Mutating an antibody Fv against a YgiT-type zinc finger protein

The target is a YgiT-type zinc finger domain-containing protein from Halanaerobium, or possibly one domain of it.

Target sequence: MRNFCPECRKEVEYHIEKSVEKKEVRGLEFEYEAERAYCNECGSEIFIPELHDQNLKRIDKAYRDGDSPAHF

Starting Fv: VH: EVQLVESGGGLVQPGGSLRLSCSASGFTFSDYYMHWVRQVPGKGLVWISFTSNDGDETAYADSVRGRFIISRDNAKNTLYLEMNNLRGEDTAVYYCARQGLALEDWGQGTLVTVSS VL: DIQLTQSPDSLAVSLGERATINCKSSQSIYSNAFFENFINWYQQRPGQPPRLLIHWITFRASGVPDRFSGSGFGTDFTLTITSLQAEDVAIYYCQQADENSDTFGQGTKLEIK

The predicted pose of the binder on its target:
Amino acid sequence: MRNFCPECRKEVEYHIEKSVEKKEVRGLEFEYEAERAYCNECGSEIFIPELHDQNLKRIDKAYRDGDSPAHF
Amino acid sequence: EVQLVESGGGLVQPGGSLRLSCSASGFTFSDYYMHWVRQVPGKGLVWISFTSNDGDETAYADSVRGRFIISRDNAKNTLYLEMNNLRGEDTAVYYCARQGLALEDWGQGTLVTVSS
Amino acid sequence: DIQLTQSPDSLAVSLGERATINCKSSQSIYSNAFFENFINWYQQRPGQPPRLLIHWITFRASGVPDRFSGSGFGTDFTLTITSLQAEDVAIYYCQQADENSDTFGQGTKLEIK
Repeated sequence: MRNFCPECRKEVEYHIEKSVEKKEVRGLEFEYEAERAYCNECGSEIFIPELHDQNLKRIDKAYRDGDSPAHF
Repeated sequence: EVQLVESGGGLVQPGGSLRLSCSASGFTFSDYYMHWVRQVPGKGLVWISFTSNDGDETAYADSVRGRFIISRDNAKNTLYLEMNNLRGEDTAVYYCARQGLALEDWGQGTLVTVSS
Repeated sequence: DIQLTQSPDSLAVSLGERATINCKSSQSIYSNAFFENFINWYQQRPGQPPRLLIHWITFRASGVPDRFSGSGFGTDFTLTITSLQAEDVAIYYCQQADENSDTFGQGTKLEIK
């Protein structure tokens, strides 16, 4: 997969890494599985709008799952 | 179901004091930041203050800093706003709100009128 | 401090039509680190407390119909209401949180033409 890398200032191959990230929002703590793109040449993170939007959805879902009435 | 019920509003003279309460139910109160937001009748929403889960962190709008004190009693599921040295500009409906990713839940409000 | 300016201050739209409400921030609120700088939207119907519609620019709160949508980037954000219905008569507020404060826009009144 190819995209522009700002650090290399050219199009590069990149790969996606998965990791469990912790987030805090005003005292609310939750974990989600983040997907982030990294340049194969320099290792810098590459911003990909679709991945960013999916990570936001995973955070929102993590929040909603923690607030479920089924906890009781 | 999340419920927030404000009380303690009323008529007070300039320079006076008043304490508002917000009774919470339907959720684990101590897990959430809580806020006060006010609205002058016919005007827009103005944020006033928040307090953290355990009450250790607080923040205030500049217009009320030093006069208003936010607090909470997690054993009673109650949020408070102590208002001192009240002014005409403090006349408003006061809402409490629960912090989720945004201000998720709101009470019905309590009216404070500051008038001589 | 961040200032939020909504436009227009009021608008009238026919039933079934599209309403567009803009919110402009005095500073860019784009951040990947955390979501506390994102725009949220609230509805306040006559005689009612405010209700959360949209958090983090685009995500509808539970129970909000899909005719409500949010978008935006940088300093410019938009709430769009399609297929306008009578119950949508309300004042709409944008809001942004930062670390030690919150800010609301001045509000936009939506009426039926």

The site combines a strand-and-loop segment, from Val25 to Phe30, with a helical face running from Leu56 to Tyr63. Antibody residues are labelled VH or VL, unlabelled residues belong to the target, and numbering is sequential along each chain. Every structure and binding outcome here comes from computation, not experiment. Each design is built on and compared with the best so far, called the working design.

Design 1. VL Phe34→His changes a CDR-L1 residue with no steady target contact, and VL His55→Gln replaces a framework residue hydrogen-bonded to Asp60. With this pair, the Fv is predicted to bind more loosely. No reliable pose emerges. Disturbing the Asp60 bond is a plausible cause, but the two effects cannot be separated.

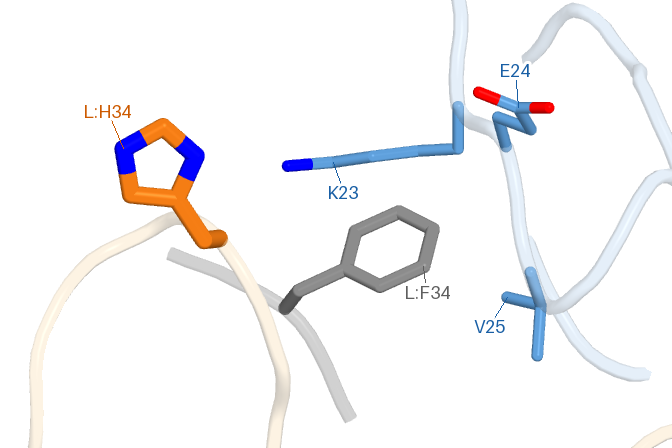
VL Phe34→His near Lys23, Glu24 and Val25, overlaid on the earlier pose, with the old side chain gray, the new one orange and target residues blue. These views use one predicted model apiece and draw its polar contacts as dashes; the text goes by what most predictions agree on, which may be fewer bonds.

Design 2. In CDR-L1, VL Ala33→Gly trims a residue that grazes Lys23, and VL Phe35→Pro replaces one with no steady contact. Together they improve predicted binding. VL Gly33 makes no lasting contact, but VL Pro35 packs against Phe47 and VL Phe38 now reaches Leu56. Flexible glycine near rigid proline may let the loop settle into a better shape. Both mutations enter the working design.

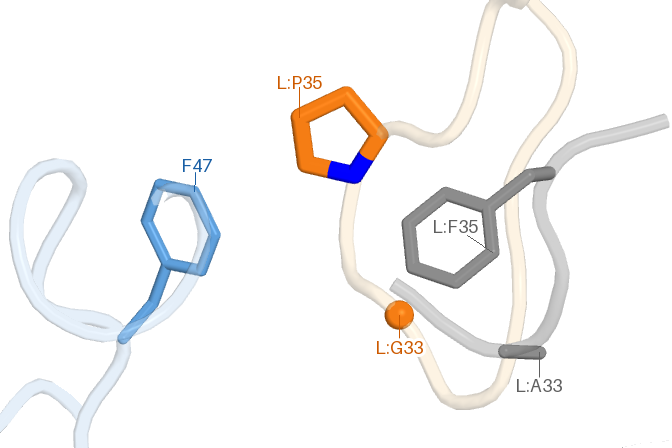
VL Phe35→Pro and VL Ala33→Gly with Phe47, the old binder overlaid on the new pose.

Design 3. VL Glu36→Tyr removes a CDR-L1 salt bridge to Lys23, while VL Phe59→Arg replaces a CDR-L2 ring lying on Leu56 and Lys57. The resulting Fv is expected to grip the target far less firmly, and it has no dependable pose. Either the lost charge pair or a positive charge placed beside Lys57 could be responsible.

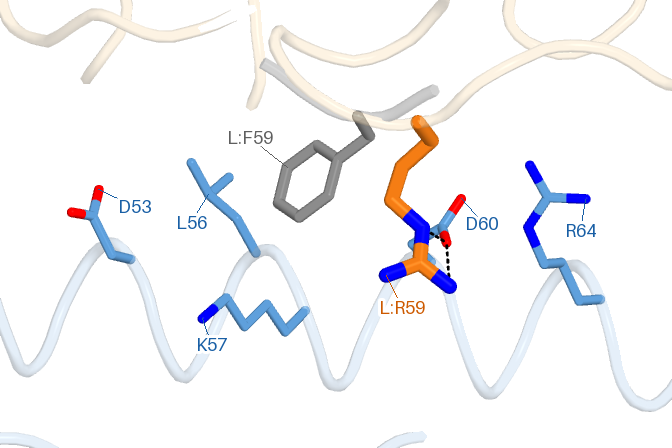
VL Phe59→Arg among Asp53, Leu56, Lys57, Asp60 and Arg64.

Design 4. VH Tyr33→Pro changes a CDR-H1 residue packed on Arg26 and Gly27, and VL Asp102→Leu changes the CDR-L3 salt-bridge partner of Arg26. Introducing them sharply lowers predicted affinity and leaves the pose uncertain. Arg26 probably suffers twice, losing both an aromatic neighbour and a countercharge.

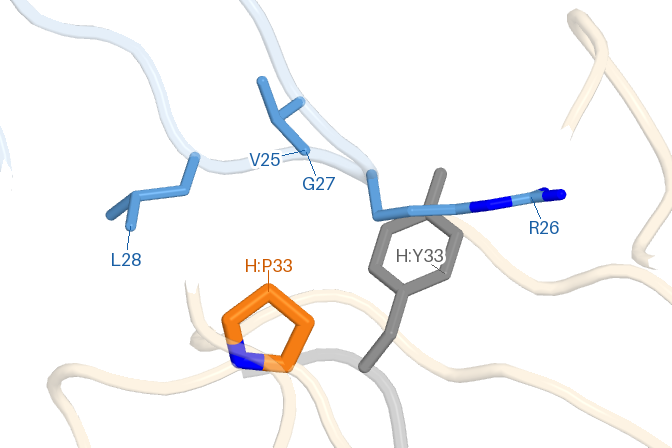
VH Tyr33→Pro beside Val25, Arg26, Gly27 and Leu28.

Design 5. VH Tyr32→His alters a CDR-H1 residue that packs on Leu28 and hydrogen-bonds to Asp67. This Fv is predicted to bind more loosely. The histidine only brushes Leu28, and the Asp67 bond is gone. Tyrosine's longer reach, ending in a hydroxyl, seems to let it serve both partners.

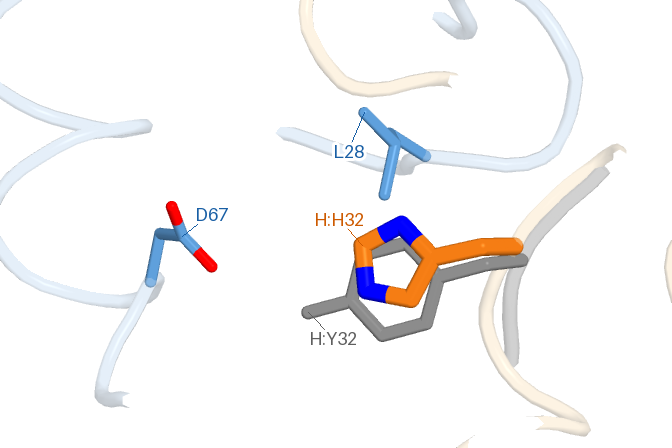
VH Tyr32→His with Leu28 and Asp67.

Design 6. VL His55→Leu replaces the hydrogen-bond partner of Asp60, and VL Ser62→Glu changes a CDR-L2 residue in faint contact with Arg64. The combination impairs modelled binding. Neither new side chain holds a steady contact, and the VL Glu36 salt bridge to Lys23 also disappears. Leucine's side chain cannot hydrogen-bond, which may leave Asp60 poorly satisfied.

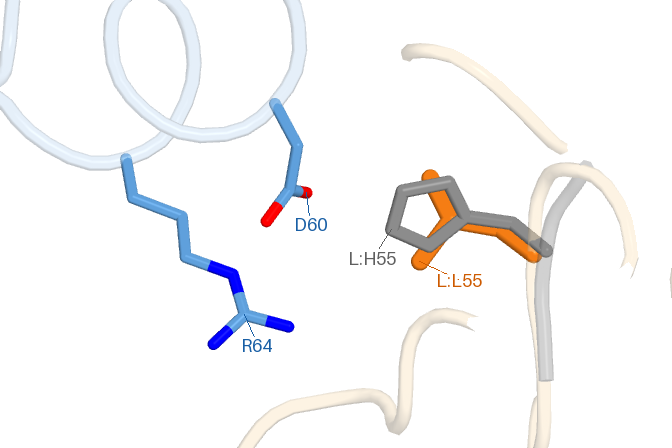
VL His55→Leu with Asp60 and Arg64.

Design 7. VH Gln99→Tyr replaces a CDR-H3 residue that packs on Arg26 and hydrogen-bonds to it. VL Arg60→Tyr changes a CDR-L2 residue whose backbone bonds to Arg64. The predicted grip is much weaker. The backbone bond survives, while VH Tyr99 keeps the packing but not the hydrogen bond. New contacts, from VH His35 to Arg26 and VL Phe34 to Ile46, do not compensate. A bulky ring may upset the pocket around Arg26, though the VL mutation could contribute.

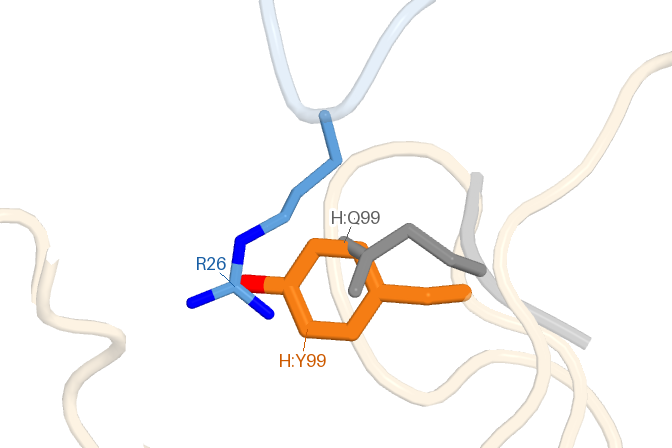
VH Gln99→Tyr beside Arg26.

Design 8. VL Ser62→Glu now comes alone, at the position that grazes Arg64. Predicted affinity stays about the same, so the mutation is not kept. The glutamate forms a salt bridge with Arg64, and VL Phe34 gains contact with His52. A charge pair at the rim may barely repay the cost of displacing water. This result points to VL His55→Leu as the likely problem in design 6.

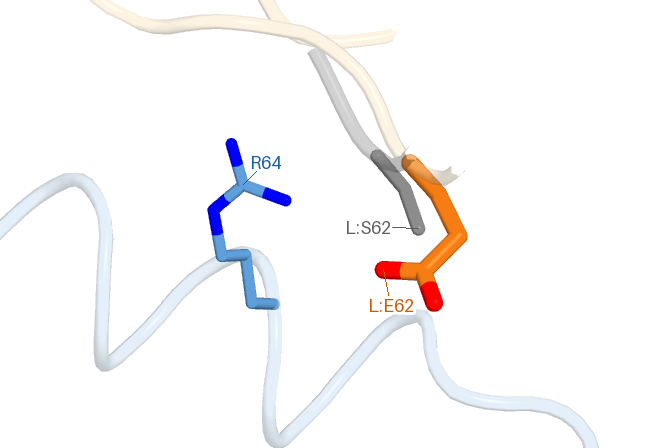
VL Ser62→Glu beside Arg64.

Design 9. VL Gly33→Ile adds a branched side chain where there is no steady contact, and VL Phe59→Arg again replaces the ring on Leu56 and Lys57. The Fv is predicted to bind far more loosely, with no trustworthy pose. The arginine, shared with design 3, is a suspect, but isoleucine could also strain a loop shape that glycine permits.

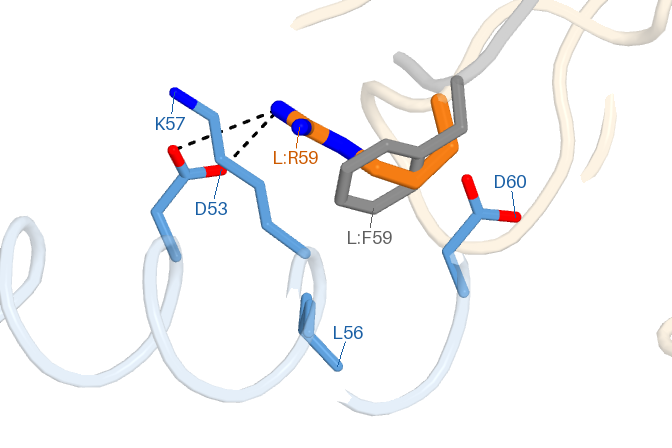
VL Phe59→Arg near Asp53, Leu56, Lys57 and Asp60.

Design 10. In CDR-L2, VL Phe59→Tyr adds a hydroxyl to that same ring, and VL Ala61→Glu changes a residue that lightly touches Arg64. These mutations impair predicted binding. The tyrosine packs on Leu56, Lys57 and Asp60 and bonds to the Lys57 backbone, while the glutamate finds no steady partner. The contacts do not readily explain the decline.

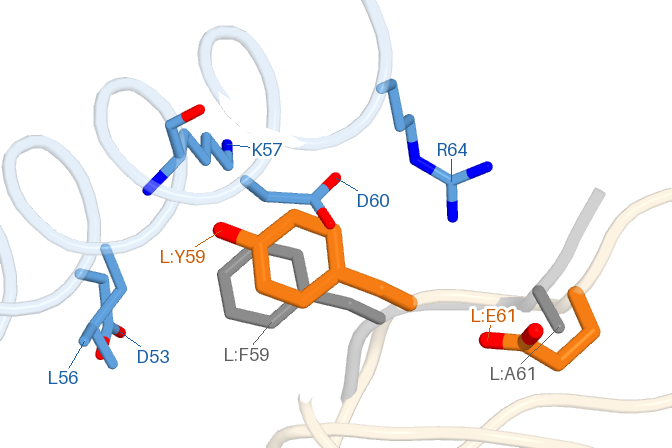
VL Phe59→Tyr and VL Ala61→Glu with Asp53, Leu56, Lys57, Asp60 and Arg64.

Design 11. VH Leu101→Phe enlarges the CDR-H3 residue nestled against Val25, Phe30 and Tyr63. It yields an Fv expected to hold the target less firmly. The ring keeps those partners and adds Ile59, so the likely trouble is crowding: touching more residues need not mean fitting better.

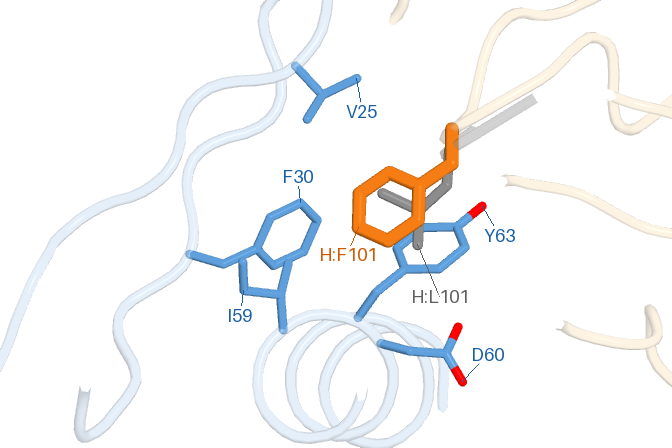
VH Leu101→Phe among Val25, Phe30, Ile59, Asp60 and Tyr63.

Design 12. VH Phe50→Ile changes a CDR-H2 ring packed on Arg26, and VL Asp102→Ser removes the acid paired with that arginine. Computed affinity falls steeply. The isoleucine still packs on Arg26, but the serine has no steady contact. As in design 4, the missing countercharge is a likely factor, although an aromatic ring is again lost with it.

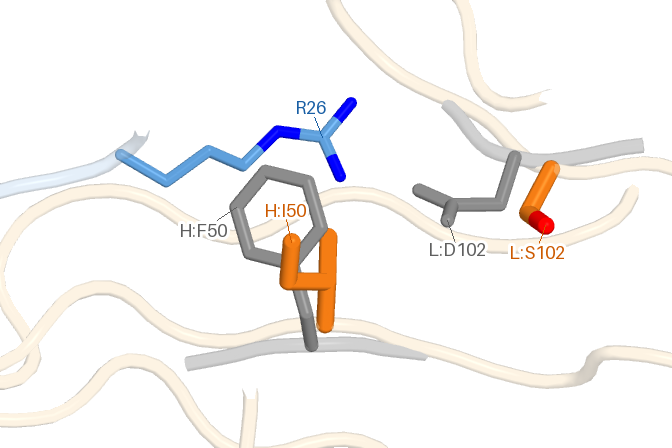
VH Phe50→Ile and VL Asp102→Ser around Arg26.

Design 13. VL Pro35→Phe restores the original residue where proline packs on Phe47, and VL Glu36→Ala removes the salt bridge to Lys23. Binding is predicted to be looser. The pose shifts: VL Phe35 lies on Val25, VL Ala36 makes no steady contact, and VL Phe34 leaves Glu45 and Phe47 for Lys23. Proline, glutamate or both appear to hold CDR-L1 in position.

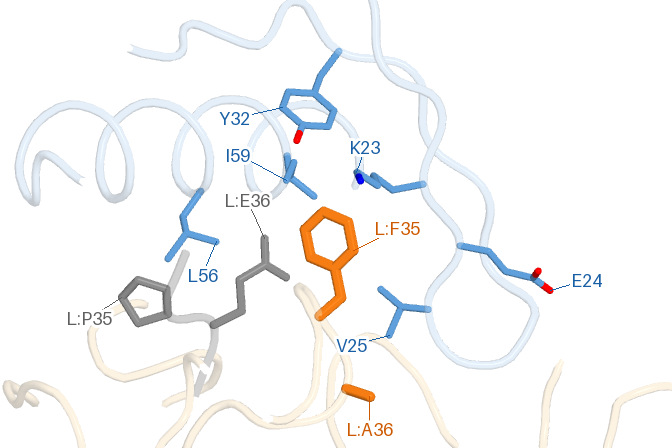
VL Pro35→Phe and VL Glu36→Ala near Lys23, Val25, Leu56 and Ile59, the old binder overlaid on the new pose.

Design 14. VH Tyr33→Gln replaces the ring on Arg26 and Gly27, this time with no accompanying mutation. It severely impairs predicted binding, and no reliable pose is found. A broad, flat ring probably covers this loop in a way that neither glutamine nor the proline of design 4 can.

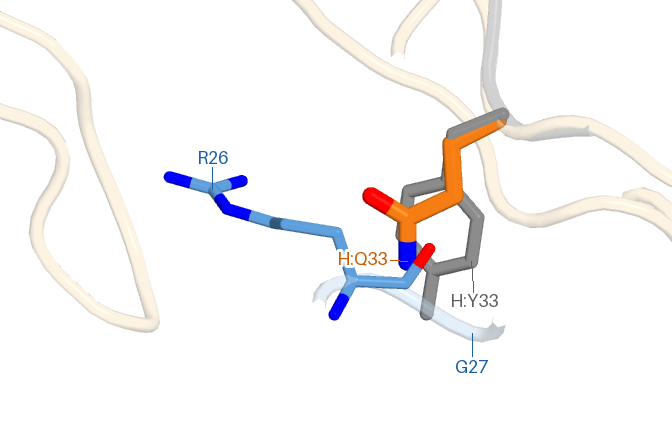
VH Tyr33→Gln beside Arg26 and Gly27.

Design 15. VL Phe38→Leu shrinks a CDR-L1 residue packed on Leu56. The modelled grip is less firm. Leucine still touches Leu56, but VL Phe34 loses Glu45 and Phe47, suggesting that the larger ring also props up the loop.

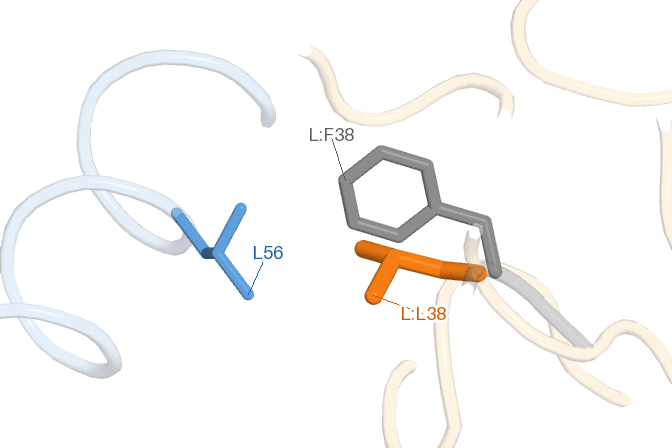
VL Phe38→Leu beside Leu56.

Design 16. VL Phe59→Tyr, on Leu56 and Lys57, is paired with VL Ser62→Thr, at the residue grazing Arg64. Introducing both lowers predicted affinity. The tyrosine packs as in design 10 and bonds to the backbones of Asp53 and Lys57, while the threonine just brushes Phe72. Both designs with this tyrosine fall short despite added hydrogen bonds, hinting that its hydroxyl is unhelpful, though it is never tested alone.

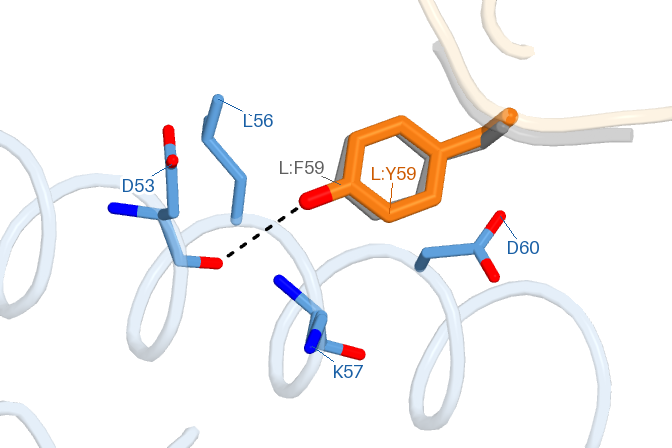
VL Phe59→Tyr with Asp53, Leu56, Lys57 and Asp60.

Design 17. VH Glu104→Ala shortens a CDR-H3 residue packed on Tyr63, and VL Ala61→Ile enlarges one that lightly touches Arg64. This Fv is predicted to bind more tightly. The new residues only graze Tyr63 and Arg64, respectively, and VL Phe34 gains His52. That contact also appears in design 8 without benefit, so the contacts explain little. Removing an acid with no charged partner on the target may help, but neither mutation can be credited alone. Both join the working design.

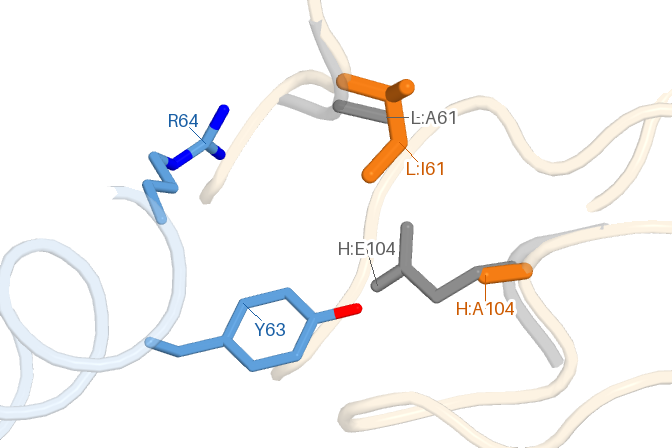
VH Glu104→Ala and VL Ala61→Ile with Tyr63 and Arg64.

Design 18. VL Phe34→His changes a ring that now packs on Glu45, Phe47 and His52. It improves predicted binding and is kept. The histidine packs on Glu45 and hydrogen-bonds to both Arg36 and Glu45, while VL Pro35 gains contact with His52. A ring able to donate and accept hydrogen bonds probably suits this charged patch. In design 1, the same mutation comes with VL His55→Gln and precedes the other CDR-L1 changes, and either difference could explain the contrast.

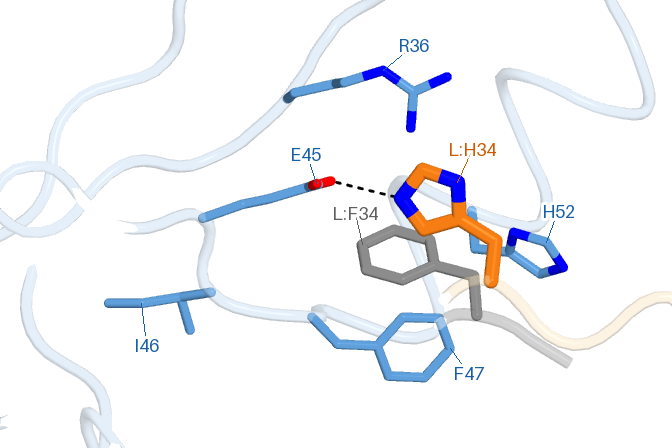
VL Phe34→His among Arg36, Glu45, Ile46, Phe47 and His52.

Design 18 is the best overall, with a confidently modelled interface and far better predicted binding than the starting Fv. It carries VH Glu104→Ala together with VL Ala33→Gly, Phe34→His, Phe35→Pro and Ala61→Ile.

Final Fv: VH: EVQLVESGGGLVQPGGSLRLSCSASGFTFSDYYMHWVRQVPGKGLVWISFTSNDGDETAYADSVRGRFIISRDNAKNTLYLEMNNLRGEDTAVYYCARQGLALADWGQGTLVTVSS VL: DIQLTQSPDSLAVSLGERATINCKSSQSIYSNGHPENFINWYQQRPGQPPRLLIHWITFRISGVPDRFSGSGFGTDFTLTITSLQAEDVAIYYCQQADENSDTFGQGTKLEIK

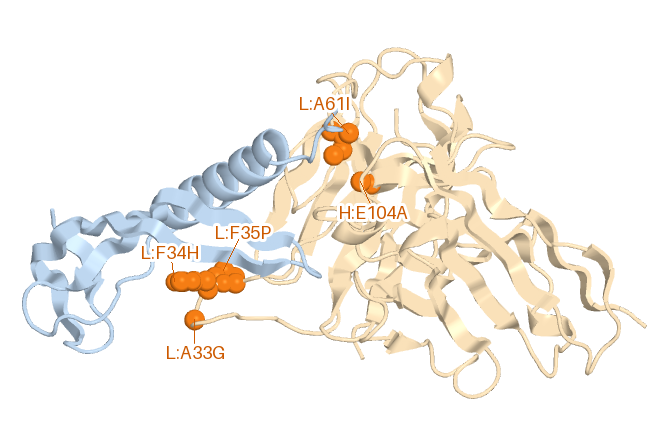
The whole final complex, with the target pale blue, the binder pale orange and side chains that differ from the start shown as orange spheres.

The predictions favor enclosing Arg26 with the rings of VH Tyr33 and VH Phe50, a hydrogen bond from VH Gln99 and the charge of VL Asp102, supported by the backbones of VL Asp98 and VL Ser101. Every design that alters one of those side chains fares far worse, although only VH Tyr33 is changed alone. Nearby, they favor tyrosine at VH 32 to span Leu28 and Asp67, and leucine over phenylalanine at VH 101.

Along the helix, the modelled interface places VL Phe38, VL Phe59 and the untested VL Trp56 on Leu56, with VL His55 bonding to Asp60. In CDR-L1, the predictions favor glycine, histidine, proline and glutamate at VL 33 to 36, a loop that engages Arg36, Glu45, Phe47, His52 and Lys23. They also favor alanine at VH 104 and isoleucine at VL 61, as a pair.

They argue against disturbing the Arg26 pocket, removing the partners of Asp60 or Lys23 and, more tentatively, putting arginine or tyrosine at VL 59. An extra salt bridge to Arg64 brings no predicted gain, so added contacts alone are a poor guide to a better design.